The target is a bacterial protein containing a CBS domain, and its designed partner is a 92-residue minibinder.

Target sequence: MEEAMSIESILRQKGTDVTTIGPEANIKSAAGWLRAKNIGALVVTRGDTVLGLVSEREIVDAFSRYGEAAGSMRVKEIMPHGLTTVSPDESVTRVMRLMTHHRVRHLPVLRGGKLAGIVSIGDVVKYRLEELELETNVLRDAYSVSR

Starting binder sequence: SMAKRKAAQFLFPDDPEAAEGFLAGLKDGSYLDFDVLLDGVAGAMERLSPDEKEELKNVLREIINNPDRYGDTARANARLVLEFAEMYARAQ

Structure prediction before any mutation:
Amino acid sequence: MEEAMSIESILRQKGTDVTTIGPEANIKSAAGWLRAKNIGALVVTRGDTVLGLVSEREIVDAFSRYGEAAGSMRVKEIMPHGLTTVSPDESVTRVMRLMTHHRVRHLPVLRGGKLAGIVSIGDVVKYRLEELELETNVLRDAYSVSR
Amino acid sequence: SMAKRKAAQFLFPDDPEAAEGFLAGLKDGSYLDFDVLLDGVAGAMERLSPDEKEELKNVLREIINNPDRYGDTARANARLVLEFAEMYARAQ
């Protein structure tokens, strides 16, 4: 049985730091943090409780709908409702299915109910491609050696 | 090369920059924008007829199953795209 890469592997390589923001923060501040950290989403927390995510998509949508007034709106007013999370022991492939099913590009990672990190569709795709290339390279290396 | 271009046409019919990025990824393993790729797959699975979906999958299988014609990176990328196409089909 081939062991698939897990979300734990992604967190170990990318790091477990996650940028959080409170639900009462304005979206101008959220946009500032996304730019400063060069990331696509923030985890919305109140204390130790994960409430959701807010991404560039929600911010762009807010400015499209409300113009300049969007800058003073609060994160809780624009963030998607419904929280889907994953655990570190989920396989990369299973998380890809979850993101596809829910049409989401980021998921918070919880370990025992506590925030452990965040993964993006780009993260899981990168590691899935590494799995696929490794499988392919093993077959090609065996072929080349047997020459 | 026809298979690569056919796949790009199915995925990015109205976005030549995305099509060229996809073709570059198949050629040398450059992944310029995974979000664009995945939007292309999702859009294709919503837009294409059942016959066109099967044709896209068969084009990807041609790439995957021809190591004499396509390099390891191109074949891995085609496998990834096929996996996403199948996942989107199951989600519906």

The site is mostly helical. Target residues Met96, Ile121, Val125, Leu129 and Leu132 form a hydrophobic surface, accompanied by Arg97, Arg103, Arg105, Arg128 and Arg140. The binder meets it mainly with helices 3 and 5. Below, residues numbered 93 or higher belong to the target, and all others to the binder.

Every structure and outcome here is computed, with a model's score for the predicted interface taking the place of an experiment. Each variant is built on and compared with the reference, the best design so far, which is initially the starting binder.

## Variant 1: position 84

The swap is Phe84 to Leu in helix 5, where the ring lies against target Met96, Ile121 and Val125. Predicted binding is much stronger, and this variant becomes the reference.

Leu84 keeps only Met96, and Phe34 leaves Gly122, but Arg79 gains a hydrogen bond to Thr136 and Leu80 reaches Leu132. Leucine may let the helix settle more favorably along the target.

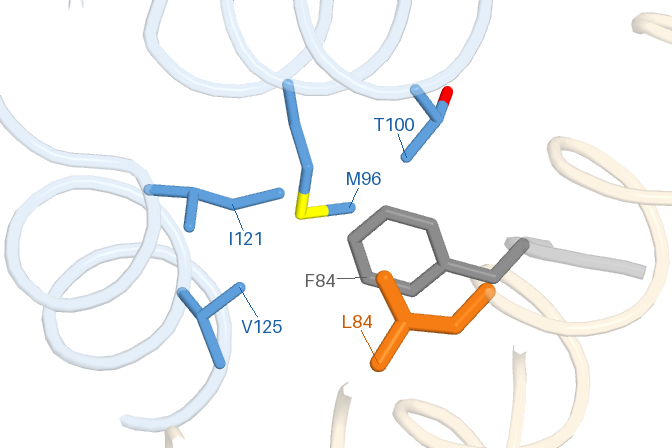
Phe84 to Leu, with the old side chain gray, the new one orange, and target Met96, Thr100, Ile121 and Val125 blue. Each close-up shows one of several predicted models, with close polar atoms joined by dashes; a bond that most other predictions lack is treated as absent in the text.

## Variant 2: positions 46, 72 and 76

The swaps are Glu46 to Lys, Asp72 to Tyr and Ala76 to Tyr. Glu46 in helix 3 pairs with Arg103; in helix 5, Asp72 pairs with Arg140 and touches Thr136, while Ala76 meets Leu132 and Glu133. The variant ranks far worse.

The model cannot place the binder reliably. Lysine may repel Arg103, and the tyrosines may crowd the target helix, but these effects cannot be separated.

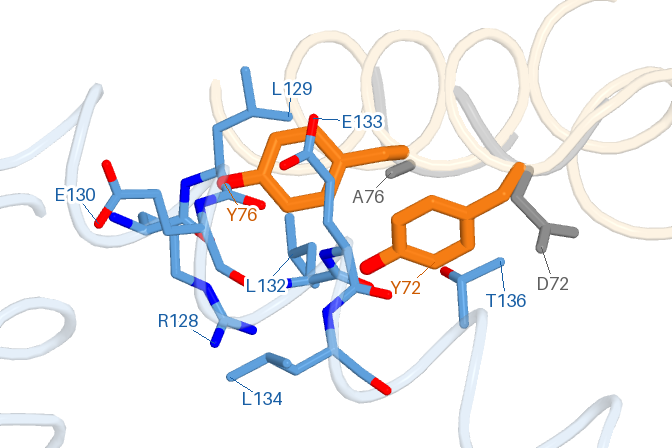
Ala76 to Tyr and Asp72 to Tyr, overlaid on the reference pose near target Leu132, Glu133 and Thr136.

## Variant 3: positions 29, 38 and 90

This variant combines Gly29 to Pro, Leu38 to Ala and Arg90 to Glu. Only Leu38, in helix 3, has steady partners, Ile121 and Val125. Predicted affinity is higher, and all three swaps pass into the new reference.

Ala38 retains Ile121, and Pro29, in a loop, grazes Leu129 and Glu133. Glu90 in helix 5 forms a salt bridge with Arg97 and a hydrogen bond with His101. Phe34 and Asp35 also gain contact with Gly122, and Leu80 with Met96. Better charge matching and a closer fit of helix 3 are both plausible causes.

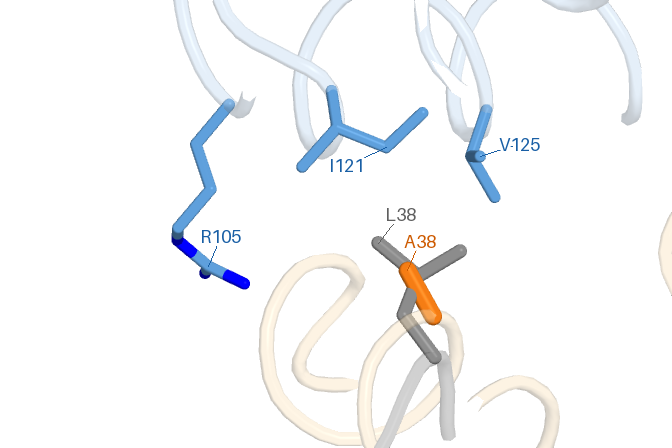
Leu38 to Ala beside target Arg105, Ile121 and Val125.

## Variant 4: positions 34, 79 and 91

Here the swaps are Phe34 to Leu, Arg79 to Asp and Ala91 to Val. Phe34 in helix 3 covers Gly122, Val125, Lys126 and Leu129. In helix 5, Arg79 engages Leu132, Glu135 and Thr136, and Ala91 touches His101. Predicted binding is weaker.

Leu34 keeps Val125 and Lys126, and Val91 keeps His101. Asp79 still meets Leu132 but lacks the salt bridge to Glu135 and the hydrogen bond to Thr136. Placing an acid near Glu135 is a likely cost, though the other swaps may contribute.

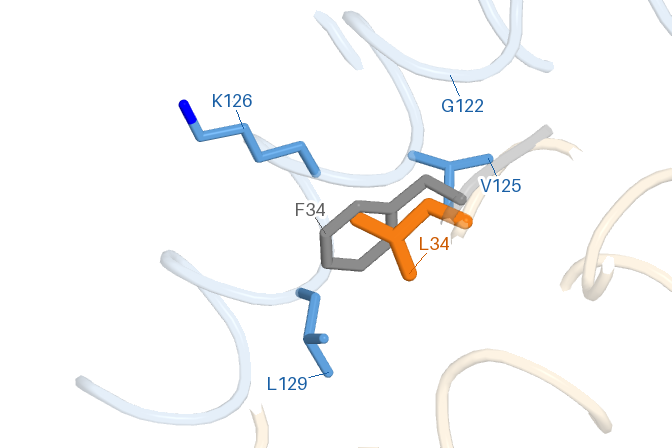
Phe34 to Leu with target Gly122, Val125, Lys126 and Leu129.

## Variant 5: positions 39, 46 and 80

Asp39 to Pro joins Glu46 to Lys and Leu80 to Tyr. The two acids pair with Arg105 and Arg103, respectively, while Leu80 in helix 5 nestles among Met96, Val125, Arg128, Leu129 and Leu132. The result is far inferior by the score.

No dependable complex emerges. Proline could distort helix 3, lysine could repel Arg103, and tyrosine could overfill the space around position 80.

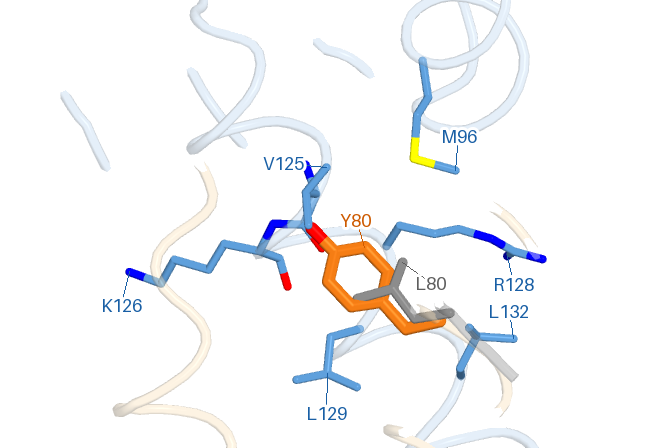
Leu80 to Tyr, overlaid on the reference pose among target Met96, Val125, Arg128, Leu129 and Leu132.

## Variant 6: positions 72, 80 and 84

Helix 5 receives Asp72 to Tyr, Leu80 to Trp and Leu84 to Thr. Asp72 pairs with Arg140, Leu80 fills the hydrophobic center, and Leu84 touches Met96. Predicted affinity is much lower.

The binder's placement is again uncertain. A lost salt bridge, excess bulk at position 80 and a small polar residue at 84 are all possible causes.

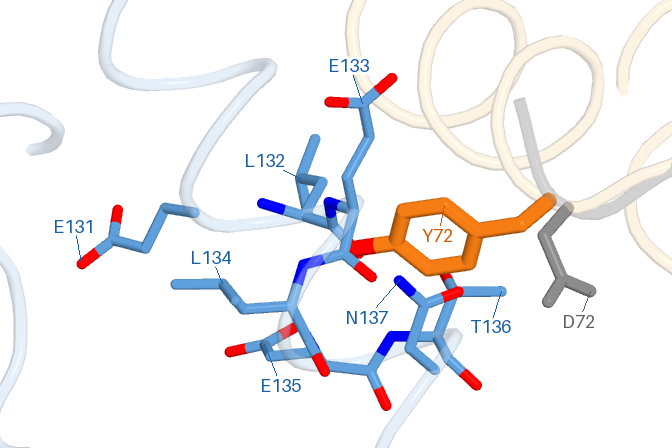
Asp72 to Tyr, overlaid on the reference pose near target Glu133, Thr136 and Asn137.

## Variant 7: positions 39, 46 and 90

The swaps are Asp39 to Asn, Glu46 to Asp and Glu90 to Gly. The original acids pair with Arg105, Arg103 and Arg97, respectively. Predicted binding is about the same, so the reference stays.

Asn39 hydrogen-bonds to Arg105, and Asp46 preserves its salt bridge. Gly90 only brushes His101, and Asp35 loses its pairing with Arg105. The bridges from positions 35, 39 and 90 therefore appear dispensable in this combination.

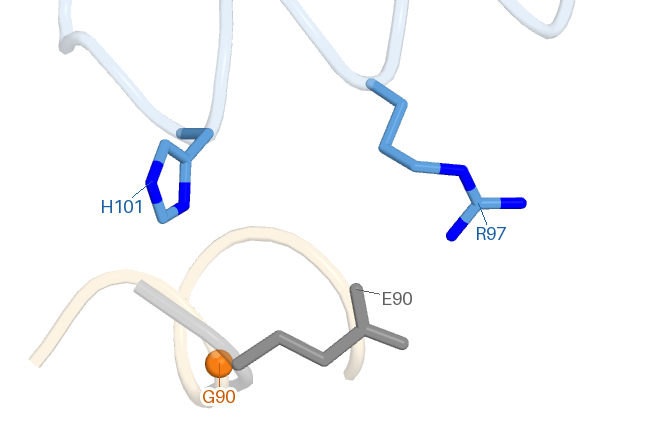
Glu90 to Gly beside target Arg97 and His101.

## Variant 8: positions 5, 56 and 69

This variant carries Arg5 to Leu in helix 1, Leu56 to Phe in helix 4 and Arg69 to Gln in a loop. None of the old residues steadily touches the target. It ranks level with the reference.

The new residues also stay off the interface, which probably accounts for the result.

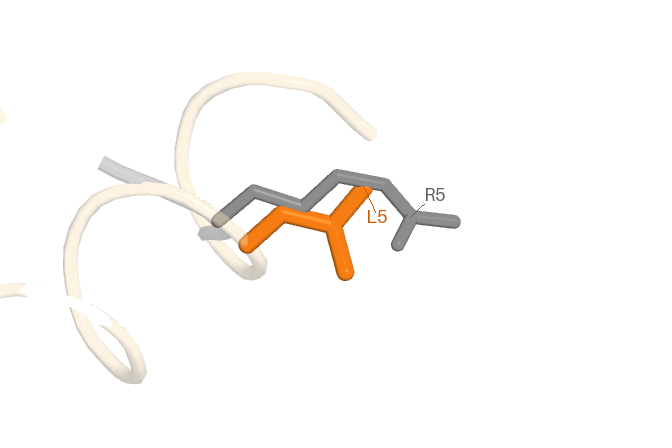
Arg5 to Leu, with no target residue near enough to show.

## Variant 9: position 34

Phe34 to Val replaces the ring that covers Gly122, Val125, Lys126 and Leu129. Predicted affinity is essentially unchanged.

Val34 keeps all these partners except Leu129. The ring seems unnecessary, which shifts suspicion in variant 4 toward positions 79 and 91.

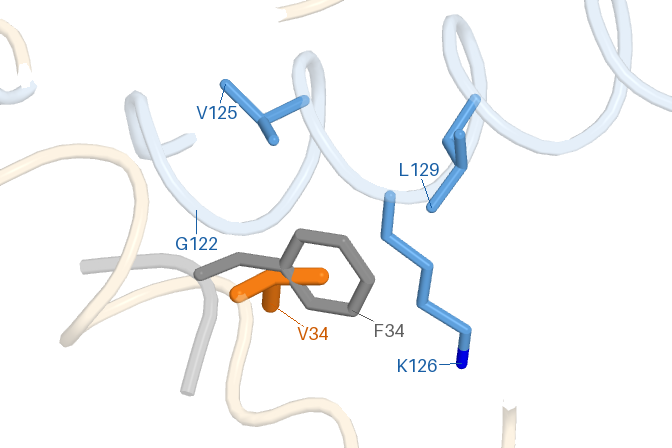
Phe34 to Val facing target Gly122, Val125, Lys126 and Leu129.

## Variant 10: positions 77, 84 and 88

Asn77 to Val, Leu84 to Tyr and Tyr88 to Leu alter helix 5 residues that touch Leu129, Met96 and Thr100, respectively. The variant is comparable by the score.

Val77 and Leu88 keep those partners, Tyr84 shifts to Ile121, and the bridge from Glu46 to Arg103 disappears. Because an aromatic residue is tolerated at 84 here, size alone seems not to explain variant 1; the smaller neighbor at 88 may make room.

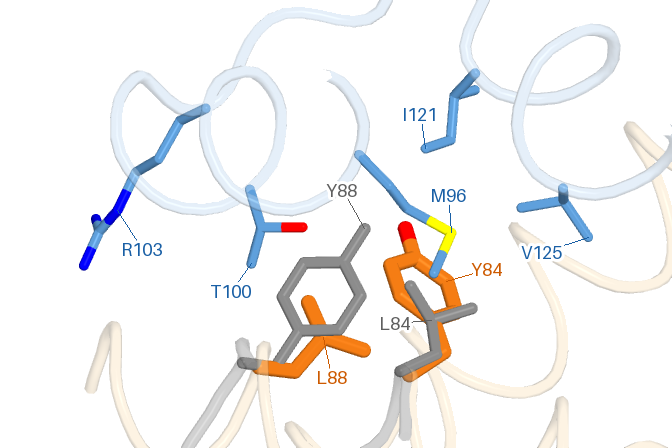
Leu84 to Tyr and Tyr88 to Leu near target Met96, Thr100 and Ile121.

## Variant 11: position 83

Glu83 to Phe replaces a helix 5 residue that rests on Met96 and forms a salt bridge with Arg128. Predicted binding is much weaker.

Phe83 touches Thr93, Met96 and Arg128 but cannot pair charges. Leu80 also loses Met96, and the backbone of Met87 loses its hydrogen bond to His101. This single swap suggests that hydrophobic contact is a poor substitute for an acid beside Arg128.

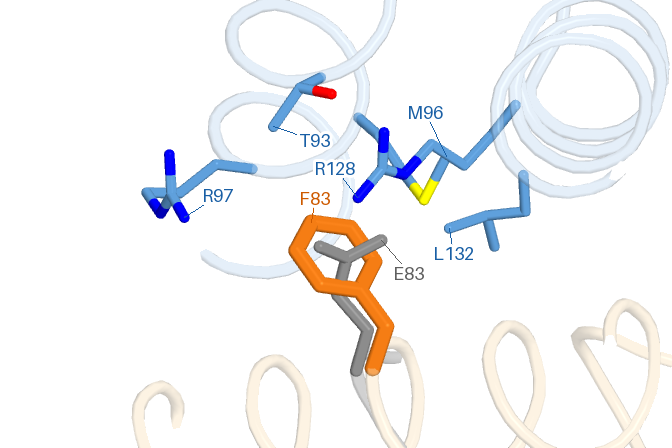
Glu83 to Phe among target Thr93, Met96 and Arg128.

## Variant 12: positions 38, 67 and 91

The swaps are Ala38 to Met, Pro67 to Glu and Ala91 to Asn. Ala38 touches Ile121, loop residue Pro67 grazes Arg140, and Ala91 meets His101. The variant ranks worse.

Met38 adds Val125, Asn91 hydrogen-bonds to the backbone of Thr100, and Glu67 has no lasting partner. Meanwhile Asp35 loses its hydrogen bond to Gly122, Glu46 its bridge to Arg103, and Glu83 its contact with Met96. Larger residues at 38 or 91 may disturb the surrounding fit.

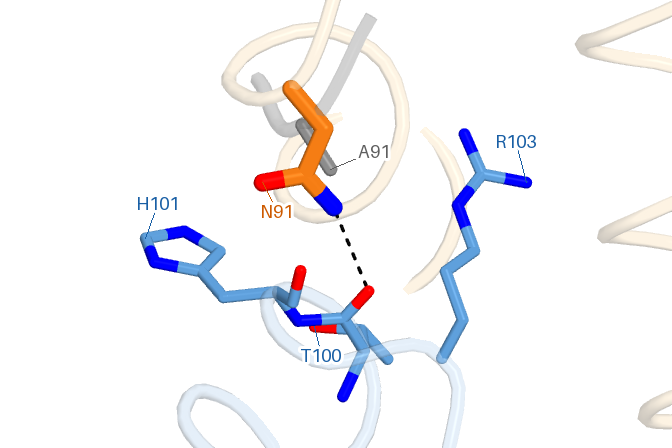
Ala91 to Asn beside target Thr100, His101 and Arg103.

## Variant 13: position 32

Leu32 to Arg changes a loop residue that only skims Leu129. Predicted affinity holds about steady.

Arg32 makes no persistent target contact, so this peripheral position probably contributes little.

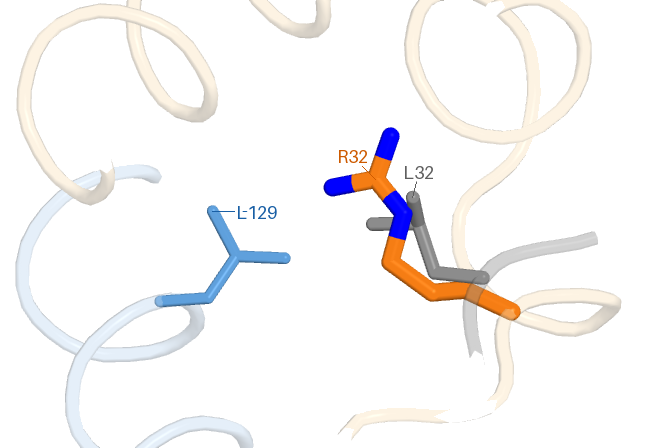
Leu32 to Arg near target Leu129.

## Variant 14: positions 35, 77 and 88

Asp35 to Tyr accompanies Asn77 to Val and Tyr88 to Leu. Asp35 in helix 3 pairs with Arg105 and hydrogen-bonds to the Gly122 backbone; Asn77 touches Leu129, and Tyr88 touches Thr100. The ranking hardly moves.

Tyr35 lies against Arg105, His106 and Ile121, while Val77 and Leu88 keep their partners. The new packing may offset lost polar contacts, which include the Glu46 salt bridge.

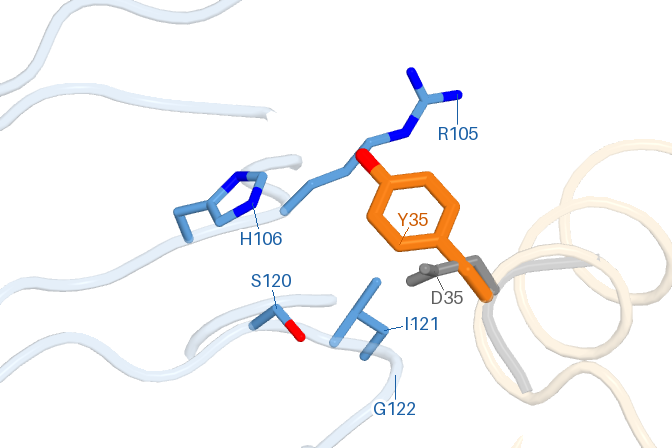
Asp35 to Tyr with target Arg105, His106, Ile121 and Gly122.

## Variant 15: positions 34, 75 and 90

This variant combines Phe34 to Glu, Arg75 to His and Glu90 to His. Phe34 covers the patch around Val125, Arg75 in helix 5 touches Thr136, and Glu90 engages Arg97 and His101. Predicted binding is similar to that of the reference.

Glu34 retains Gly122, Val125 and Lys126, His75 retains Thr136, and His90 disengages. The contacts at position 90 again appear optional.

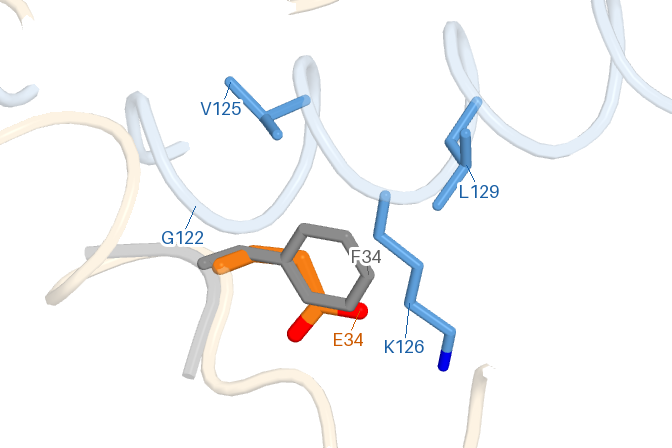
Phe34 to Glu beside target Gly122, Val125, Lys126 and Leu129.

## Variant 16: position 76

Ala76 to Val enlarges a residue set against Leu132 and Glu133. By the score, the two designs are about equal.

Val76 also reaches Thr136, but Asp72 loses its packing against Thr136 and Arg140, and Asp35 its salt bridge. The gains and losses may cancel.

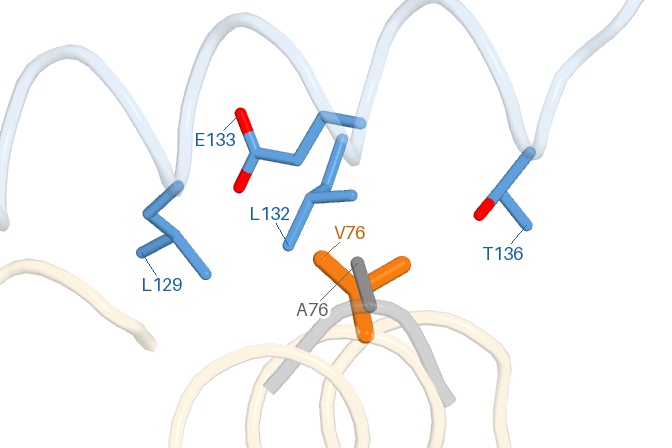
Ala76 to Val facing target Leu129, Leu132, Glu133 and Thr136.

## Variant 17: position 75

Arg75 to Tyr replaces a residue that touches Thr136 and sits near the like-charged Arg140. Predicted affinity shows no clear change.

Tyr75 keeps Thr136. Any relief from repulsion may be offset as Arg79 loses its hydrogen bond to Thr136 and approaches Arg128.

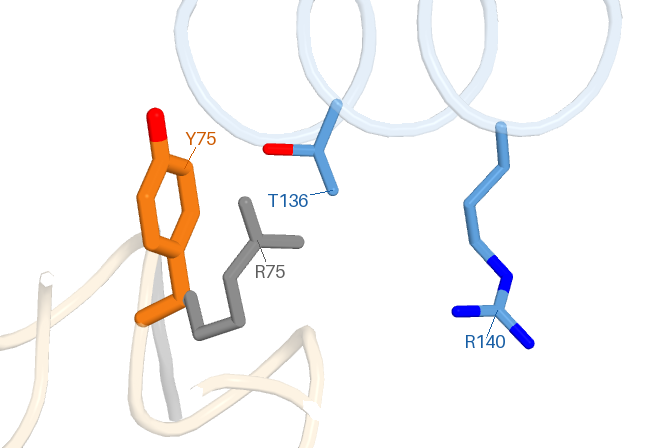
Arg75 to Tyr beside target Thr136 and Arg140.

## What the target favors

The best design is variant 3, which carries Gly29 to Pro, Leu38 to Ala, Phe84 to Leu and Arg90 to Glu. Its interface is modelled with confidence, and its predicted binding is far stronger than that of the start.

Final binder sequence: SMAKRKAAQFLFPDDPEAAEGFLAGLKDPSYLDFDVLADGVAGAMERLSPDEKEELKNVLREIINNPDRYGDTARANARLVLELAEMYAEAQ

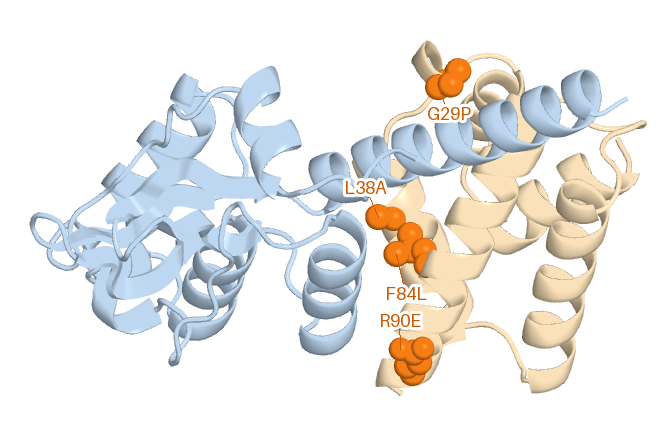
The final complex, with the target pale blue, the binder pale orange, and side chains that differ from the start as orange spheres.

The predictions favor a helix that lays aliphatic side chains on the hydrophobic surface, with complementary charges alongside. Leu80, Leu84 and Met87 supply that packing, although Met87 is never varied. The clearest single-swap preferences are leucine over phenylalanine at 84 and glutamate over phenylalanine at 83, opposite target Arg128. Combined swaps suggest keeping Arg79 near Glu135 and small residues at 38 and 91.

Positions 32, 34, 35, 75, 77, 88 and 90 tolerate the replacements made in variants that rank level, and 76 accepts valine, so not every modelled contact needs preserving. The predictions disfavor combinations that put lysine at 46 near Arg103, proline at 39 within helix 3, or large aromatics at 72, 76 and 80, although none of these swaps is tested alone.